# Substitutions in a minibinder against a Paracoccus helix-turn-helix protein

The surface this binder covers is mostly helical, with hydrophobic side chains bordered by charged ones and by short stretches of loop. It belongs to a helix-turn-helix DNA binding domain protein from Paracoccus, and the binder is a 63-residue miniprotein with three helices.

Target sequence: MSFQNNVFQPGAILHEVIAGAMRSRGTTLHEWCKDKGVAWSTVRQVTFGMSAGPRSQGLLDHLIEDAGREVVTAAYRVRMDAEAQKLAQTTKVAA

Starting binder: MSLEEYYKELLKKLEKLKGTEKYPKGLYLVIDMGAFLKQEGDVDPDVEKYFKEEAEEFLKSVQ

A model of the two together, with the target as the first chain:
Amino acid sequence: MSFQNNVFQPGAILHEVIAGAMRSRGTTLHEWCKDKGVAWSTVRQVTFGMSAGPRSQGLLDHLIEDAGREVVTAAYRVRMDAEAQKLAQTTKVAA
Amino acid sequence: MSLEEYYKELLKKLEKLKGTEKYPKGLYLVIDMGAFLKQEGDVDPDVEKYFKEEAEEFLKSVQ
Repeated sequence: MSFQNNVFQPGAILHEVIAGAMRSRGTTLHEWCKDKGVAWSTVRQVTFGMSAGPRSQGLLDHLIEDAGREVVTAAYRVRMDAEAQKLAQTTKVAA
Repeated sequence: MSLEEYYKELLKKLEKLKGTEKYPKGLYLVIDMGAFLKQEGDVDPDVEKYFKEEAEEFLKSVQ
């Protein structure tokens, strides 16, 4: 599956990755909201996947672009792989 | 039912869904809920409610 075409699943992981990427650039997701005039609740809804549709996708794309697409992509993949591996260990214990 | 209880139910169902068309969505949901449950700081009640609703909908879809 290509991460560049349909790569990001909104949710807790993507929210954390975007927030972390903003911090790596010396800002925060809250500061980004203040700079862009975007309500925190809107960014929360979009990054967690609570809100969907073309406007939400556009805002999410903008967030990823401003956070640094390459950083977000790498961090998201690393985090998803780590969580998937941890889950595999958890289900083996239940067996 | 608490979010942790939904998470545990999804884990049980996920094992049985391996190899089915429902597995990819179920896998993502379980991973994401697990990540949310271990976040530090205050729990956002709107996000928590959303995850409960998503978990309930998924569990109904795979009954």

At the start, the binder's second helix lies against target residues Q9, G11 to I13, F48 and the stretch from M80 to L87. The following loop and third helix reach target E16, R44 and F48 to M50. All the structures here are computed, and every verdict on binding comes from a prediction, with nothing measured.

## Variant 1: I31M

With I31M in place, predicted affinity for the target increases. In the binder's second helix, I31 packs against target M80, E83, A84 and L87, while methionine keeps only E83 and A84. A shorter contact list doesn't explain a gain, though an unbranched, flexible side chain may settle more comfortably between the helices. M31 is carried forward.

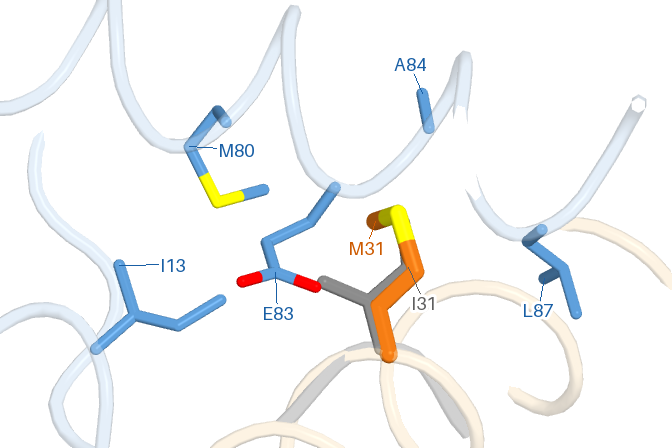
I31M beside target I13, M80, E83, A84 and L87, with the old side chain gray, the new one orange and target residues blue. Throughout, dashed lines are the polar contacts of just the one model drawn; the text follows the consensus of the predictions, so the two can differ.

## Variant 2: Y28A

Y28A leaves a much weaker predicted binder. Y28, also in the second helix, rests against target Q9 and M80, linking a loop to a helix. With alanine, no reliable bound structure emerges. Presumably a methyl group cannot span the space that the ring fills, so tyrosine stays.

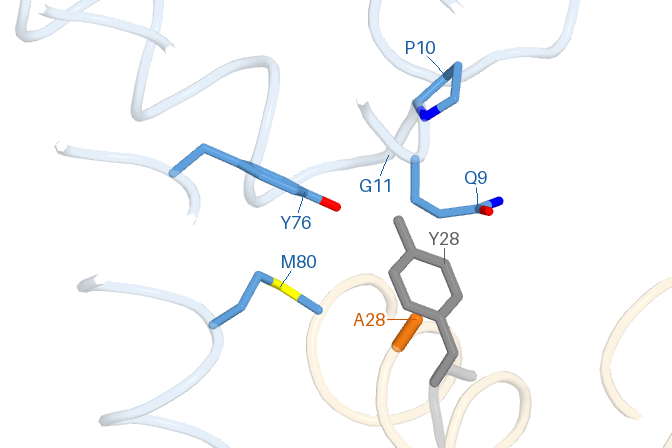
Y28A with target Q9, P10, G11, Y76 and M80.

## Variant 3: Y28M, M31F and Q39E

Think of Y28M, M31F and Q39E together as a large downgrade to predicted binding. The binder's placement becomes uncertain, so we can only consider the old contacts. The set removes the ring against target Q9 and M80, adds a rigid ring where methionine meets target E83 and A84, and makes the loop residue that hydrogen bonds to target E16 acidic. Any of these could hurt, and none is kept.

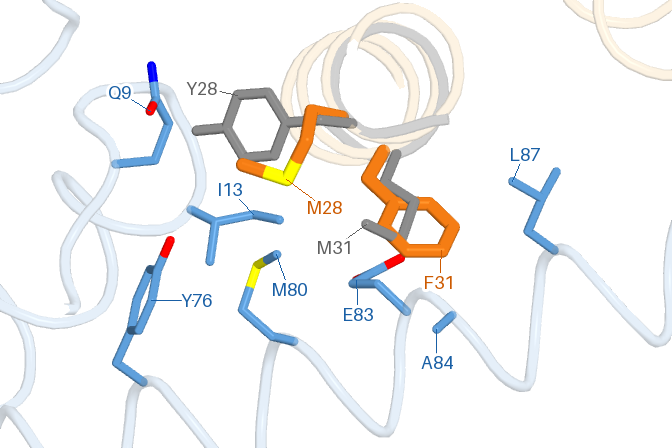
M31F and Y28M laid onto the earlier design's pose, with target Q9, I13, Y76, M80, E83, A84 and L87.

## Variant 4: Y28I

With Y28I, the binder likely ranks far below the best design so far. As with alanine, there is no dependable model of the complex. Isoleucine is hydrophobic but shorter than tyrosine and branched near the backbone, which suggests that target Q9 and M80 call for reach and a broad, flat face.

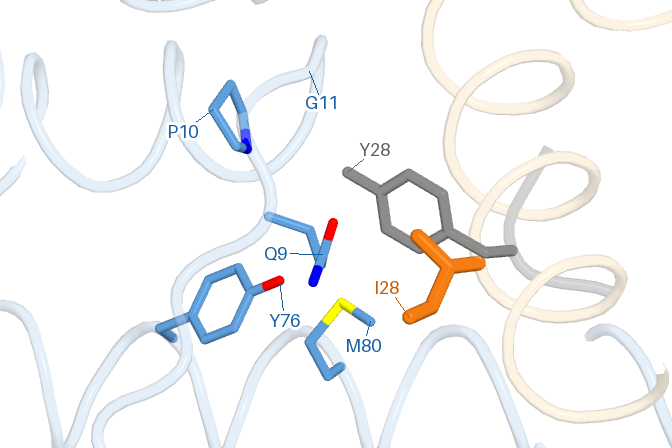
Y28I among target Q9, P10, G11, Y76 and M80.

## Variant 5: L14F, V47D and Y50Q

Given L14F, V47D and Y50Q, affinity will probably fall sharply. Beforehand, binder L14 in the first helix only grazes target L87. In the third helix, V47 packs against target R44 and F48, while Y50 touches target M50 and hydrogen bonds to the backbone of target G49. The variant has no trustworthy placement. Putting a charge against F48 looks costly, but that cannot be separated from the other substitutions.

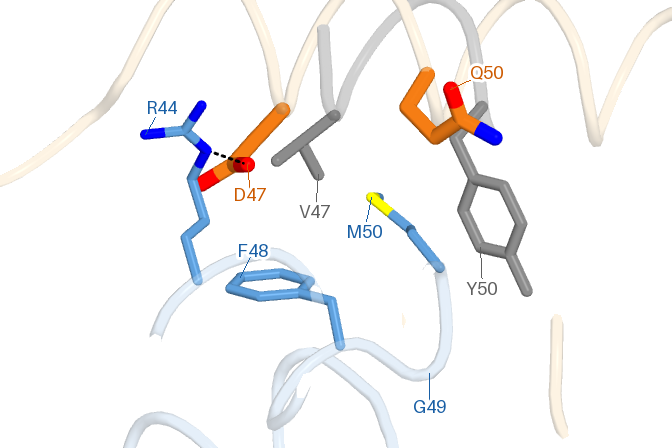
V47D and Y50Q with target R44, F48, G49 and M50.

## Variant 6: A35F, D44V and Y50W

A35F, D44V and Y50W leave an about equally good binder in the prediction. In the second helix, A35 touches target I13, and phenylalanine extends that to A12, E16, R79 and E83. Valine at binder loop position 44 still packs against target R44 but cannot form the aspartate's salt bridge. Binder W50 lies against target G49 and M50 without the tyrosine's hydrogen bond. Added packing may offset lost polar contacts, and the best design so far is unchanged.

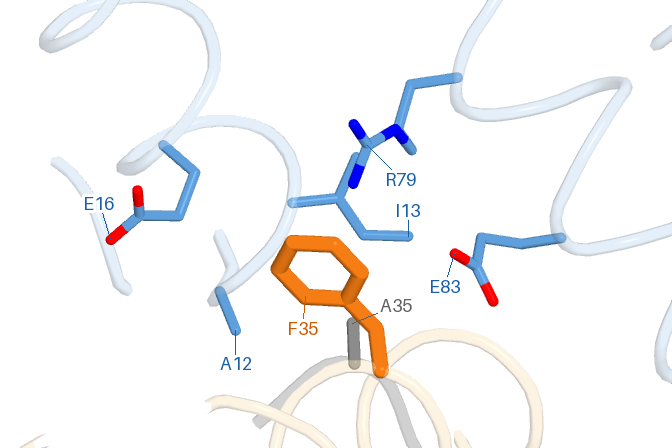
A35F with target A12, I13, E16, R79 and E83.

## Variant 7: Y28W

Y28W counts as an upgrade to predicted binding. Tryptophan meets the same target residues as tyrosine, Q9 and M80, so new partners aren't the explanation. Its larger ring system plausibly covers them more fully, which fits the poor results with alanine and isoleucine. W28 joins M31 in the best design so far.

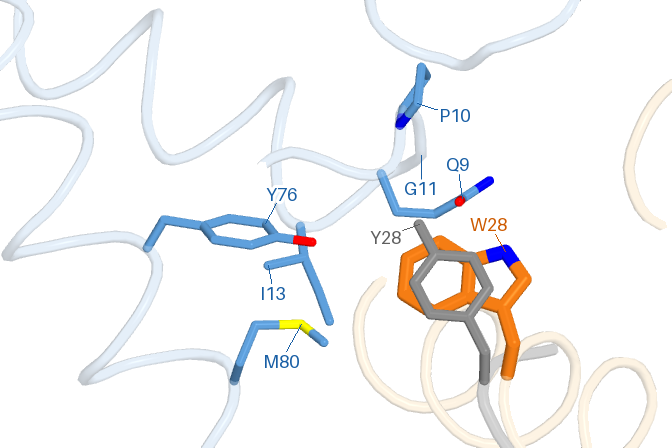
Y28W beside target Q9, P10, G11, I13, Y76 and M80.

## Variant 8: F36E

With F36E, expect the binder to rank well below the best design so far. F36, late in the second helix, packs against target A12 and F48, and the glutamate version yields no convincing complex. Those nonpolar partners offer a carboxylate nothing in exchange for the water it would shed, a likely reason for the drop. F36 stays.

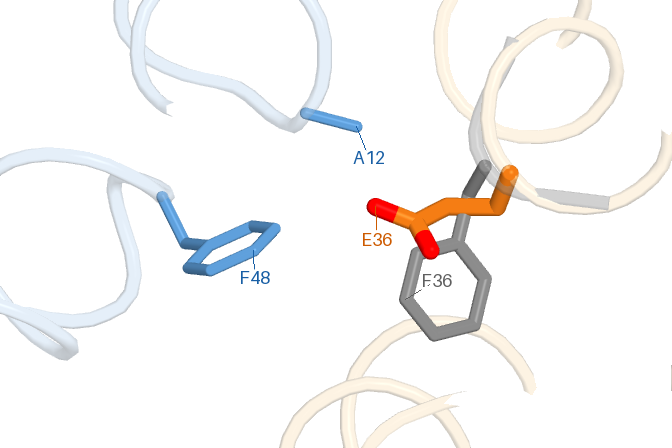
F36E laid onto the earlier design's pose, with target A12 and F48.

## Variant 9: L11T, Q39E and D44Q

Under L11T, Q39E and D44Q, affinity will probably decrease a great deal. Binder L11, in the first helix, packs against target T90, whereas threonine just brushes target T91. Binder E39 gains a salt bridge to target R79 but replaces the hydrogen bond to target E16 with a close approach of like charges. Binder Q44 loses the salt bridge to target R44 and only skims R44 and F48. The new ion pair evidently doesn't rescue the set, which is discarded.

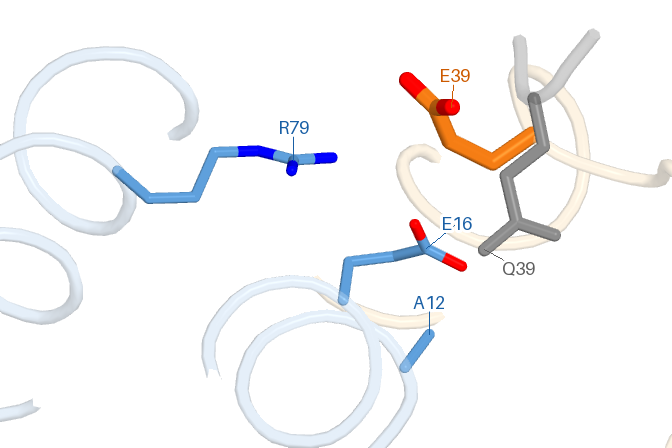
Q39E with target A12, E16 and R79.

## Variant 10: K38R, D46K and Y50F

K38R, D46K and Y50F make for a stronger predicted binder. At the end of the second helix, R38 keeps the lysine's salt bridge to target E83 and stays near target K86, but is no longer close to the positive charge of target R79. In the third helix, K46 gives up a salt bridge to target R44 and packs against it despite their like charges. Binder F50 still touches target M50 but lacks the hydroxyl that bonded to the G49 backbone.

Elsewhere, binder W28 reaches target I13, and binder Q39 largely lets go of target E16. Less repulsion at position 38 might help, but the contacts don't clearly explain the gain or single out one substitution. All three are carried forward.

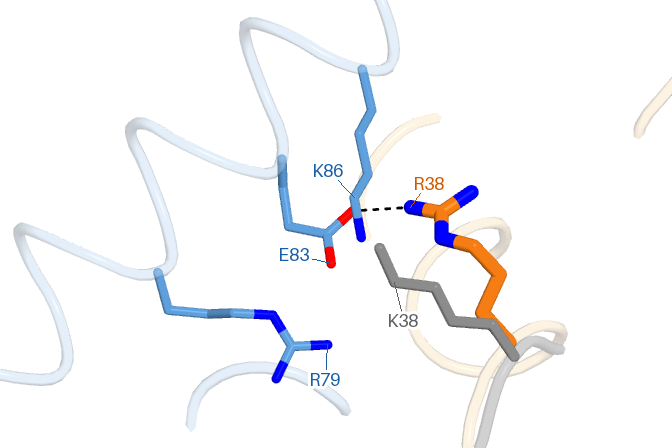
K38R with target R79, E83 and K86.

## Variant 11: Y6V, W28F and D32N

Consider Y6V, W28F and D32N a downgrade to predicted binding. Binder position 6, in the first helix, has no steady target contact either way. F28 keeps target Q9 but loses I13 and M80. In the second helix, N32 preserves the aspartate's hydrogen bonds to the backbone of target A12 and I13. The smaller ring at 28 is a reasonable suspect, though Y6V could also affect the binder's own fold. The set is dropped.

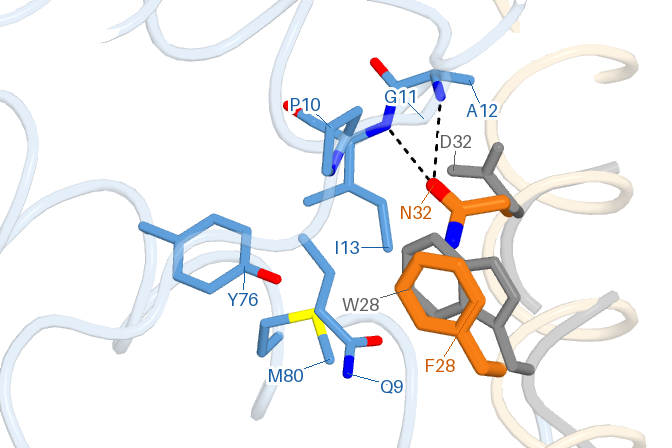
D32N and W28F with target Q9, P10, G11, A12, I13, Y76 and M80.

## Variant 12: F36V, Q39R and V47A

With F36V, Q39R and V47A, the binder likely falls far behind the best design so far. Binder V36 loses target F48 and hardly reaches A12, while binder A47 keeps target F48 but loses R44. Binder R39 forms a salt bridge with target E16, which the glutamine only grazed. My reading is that the thinner hydrophobic packing costs more than this ion pair returns, although no substitution is isolated.

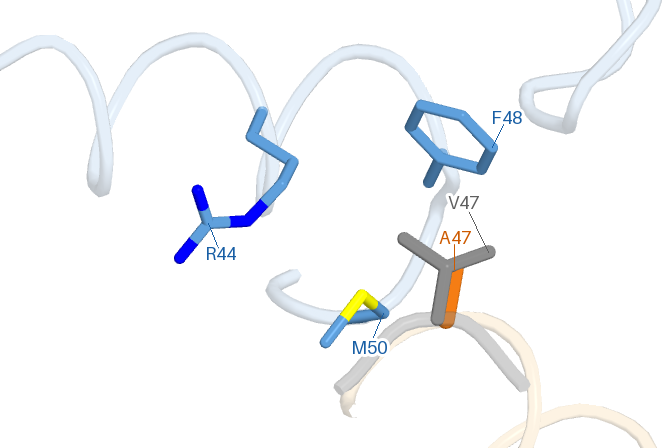
V47A with target R44, F48 and M50.

## Variant 13: D32F

After D32F, affinity is expected to drop steeply. Binder D32 packs against target G11 and A12 and hydrogen bonds to the backbone of A12 and I13. That is the start of a target helix, where exposed NH groups typically welcome an oxygen acceptor. Phenylalanine has none and is much bulkier, which may be why no credible bound arrangement is found.

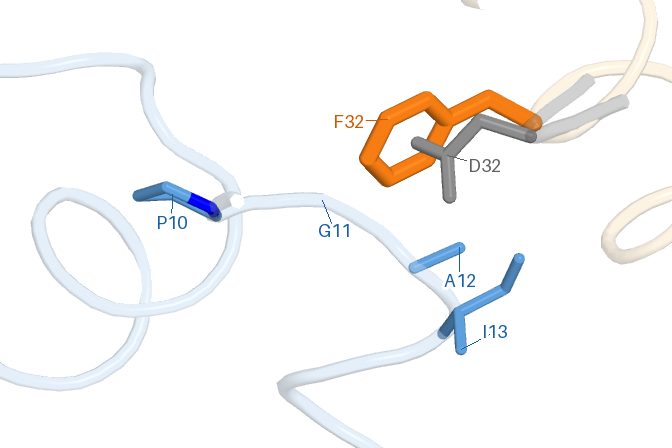
D32F laid onto the earlier design's pose, with target P10, G11, A12 and I13.

## Variant 14: A35V

A35V leaves a weaker binder in the model. Valine retains the alanine's contacts with target I13 and E83 and adds A12. However, binder L11, F36 and K46 lose packing against target T90, A12 and R44 respectively. Size alone is a poor explanation, since phenylalanine was tolerated here in variant 6 alongside other changes. Branching next to the backbone may instead nudge the helix out of position. A35 stays.

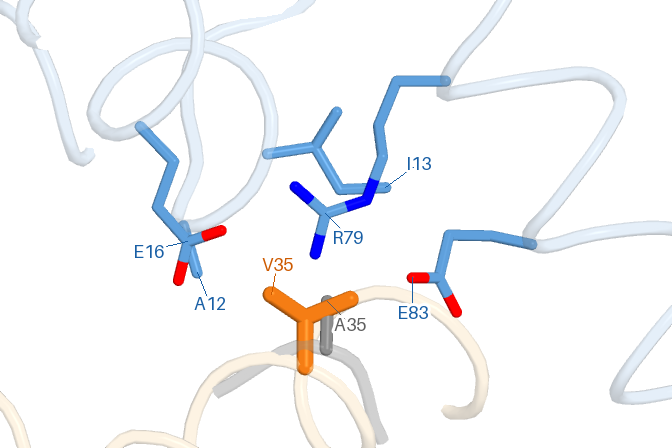
A35V with target A12, I13, E16, R79 and E83.

## Variant 15: W28Y, Q39N and K46M

Think of W28Y, Q39N and K46M as a major step down in predicted binding. Binder Y28 keeps target Q9 and M80 and gains a hydrogen bond to the Q9 backbone, but loses I13. Binder N39 hydrogen bonds to target E16, and M46 packs against target R44 without the lysine's repulsion. Much of that sounds favorable. Undoing Y28W probably contributes, but the contacts don't account for so large a loss, and the set is not kept.

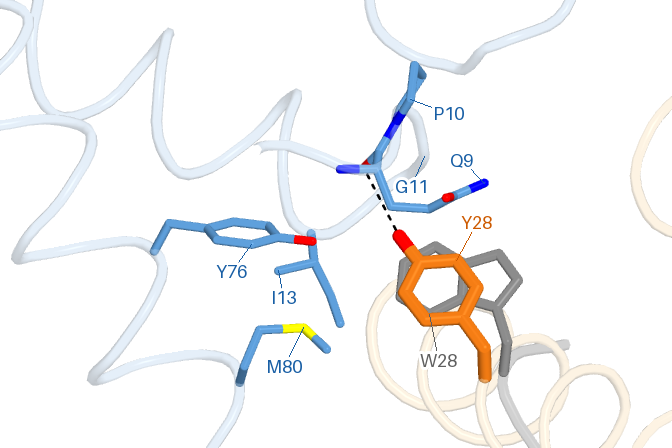
W28Y with target Q9, P10, G11, I13, Y76 and M80.

## Variant 16: D32N

With D32N alone, the binder likely ranks alongside the best design so far. Asparagine keeps the hydrogen bonds to the backbone of target A12 and I13, and its packing shifts from G11 and A12 to G11 and I13. Binder W28 also shifts, leaving target I13 and M80 and bonding to the P10 backbone. Position 32 apparently needs a compact acceptor more than a charge, which points to W28F or Y6V for the decline in variant 11. D32 is retained.

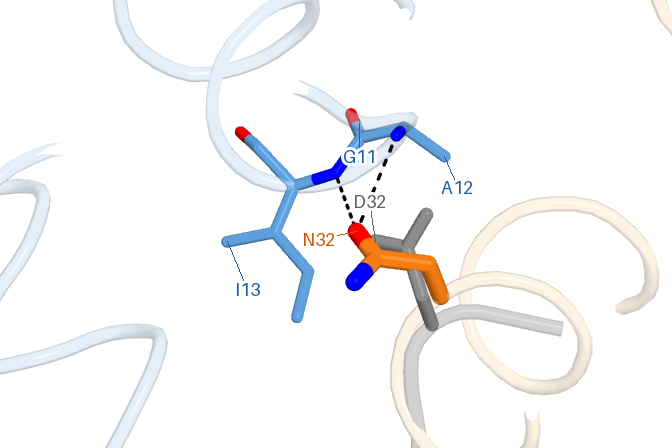
D32N with target G11, A12 and I13.

## The final design

The best design overall is variant 10, carrying Y28W, I31M, K38R, D46K and Y50F. It is predicted to bind far better than the starting design, and its interface is modelled with confidence.

Final binder: MSLEEYYKELLKKLEKLKGTEKYPKGLWLVMDMGAFLRQEGDVDPKVEKFFKEEAEEFLKSVQ

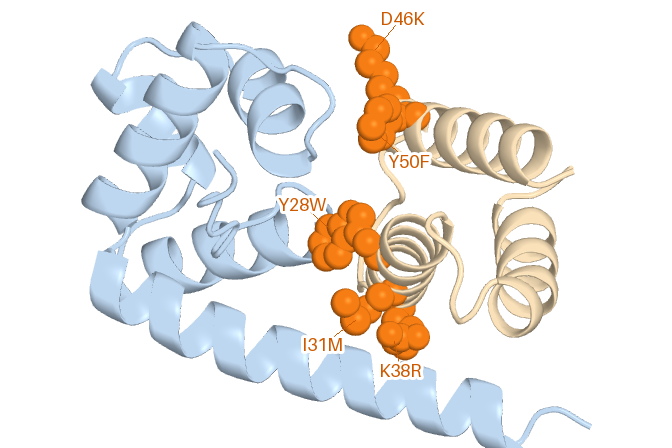
The final complex, with the target pale blue, the binder pale orange and side chains that differ from the start as orange spheres.

## What this target wants from a binder

The predictions favor an interface built on the binder's second helix. Position 28 wants a large aromatic against target Q9, I13 and M80, with tryptophan the best of those tried. Position 31 prefers methionine to isoleucine along target M80, E83 and A84. Position 32 suits aspartate or asparagine, accepting hydrogen bonds from the target backbone at A12 and I13, and position 36 suits phenylalanine against target A12 and F48.

Around that core, the favored design keeps binder V47 against target F48 and salt bridges from binder R38 to target E83 and from binder D44 to target R44. The evidence for these, and for binder K46 and F50, comes only from grouped substitutions.

The predictions argue against small or aliphatic residues at binder position 28, a bulky nonpolar ring at 32, valine at 35 and an acid at 36. They also give little reason to chase polar contacts from position 39, since new salt bridges there appear only in variants with much weaker predicted binding.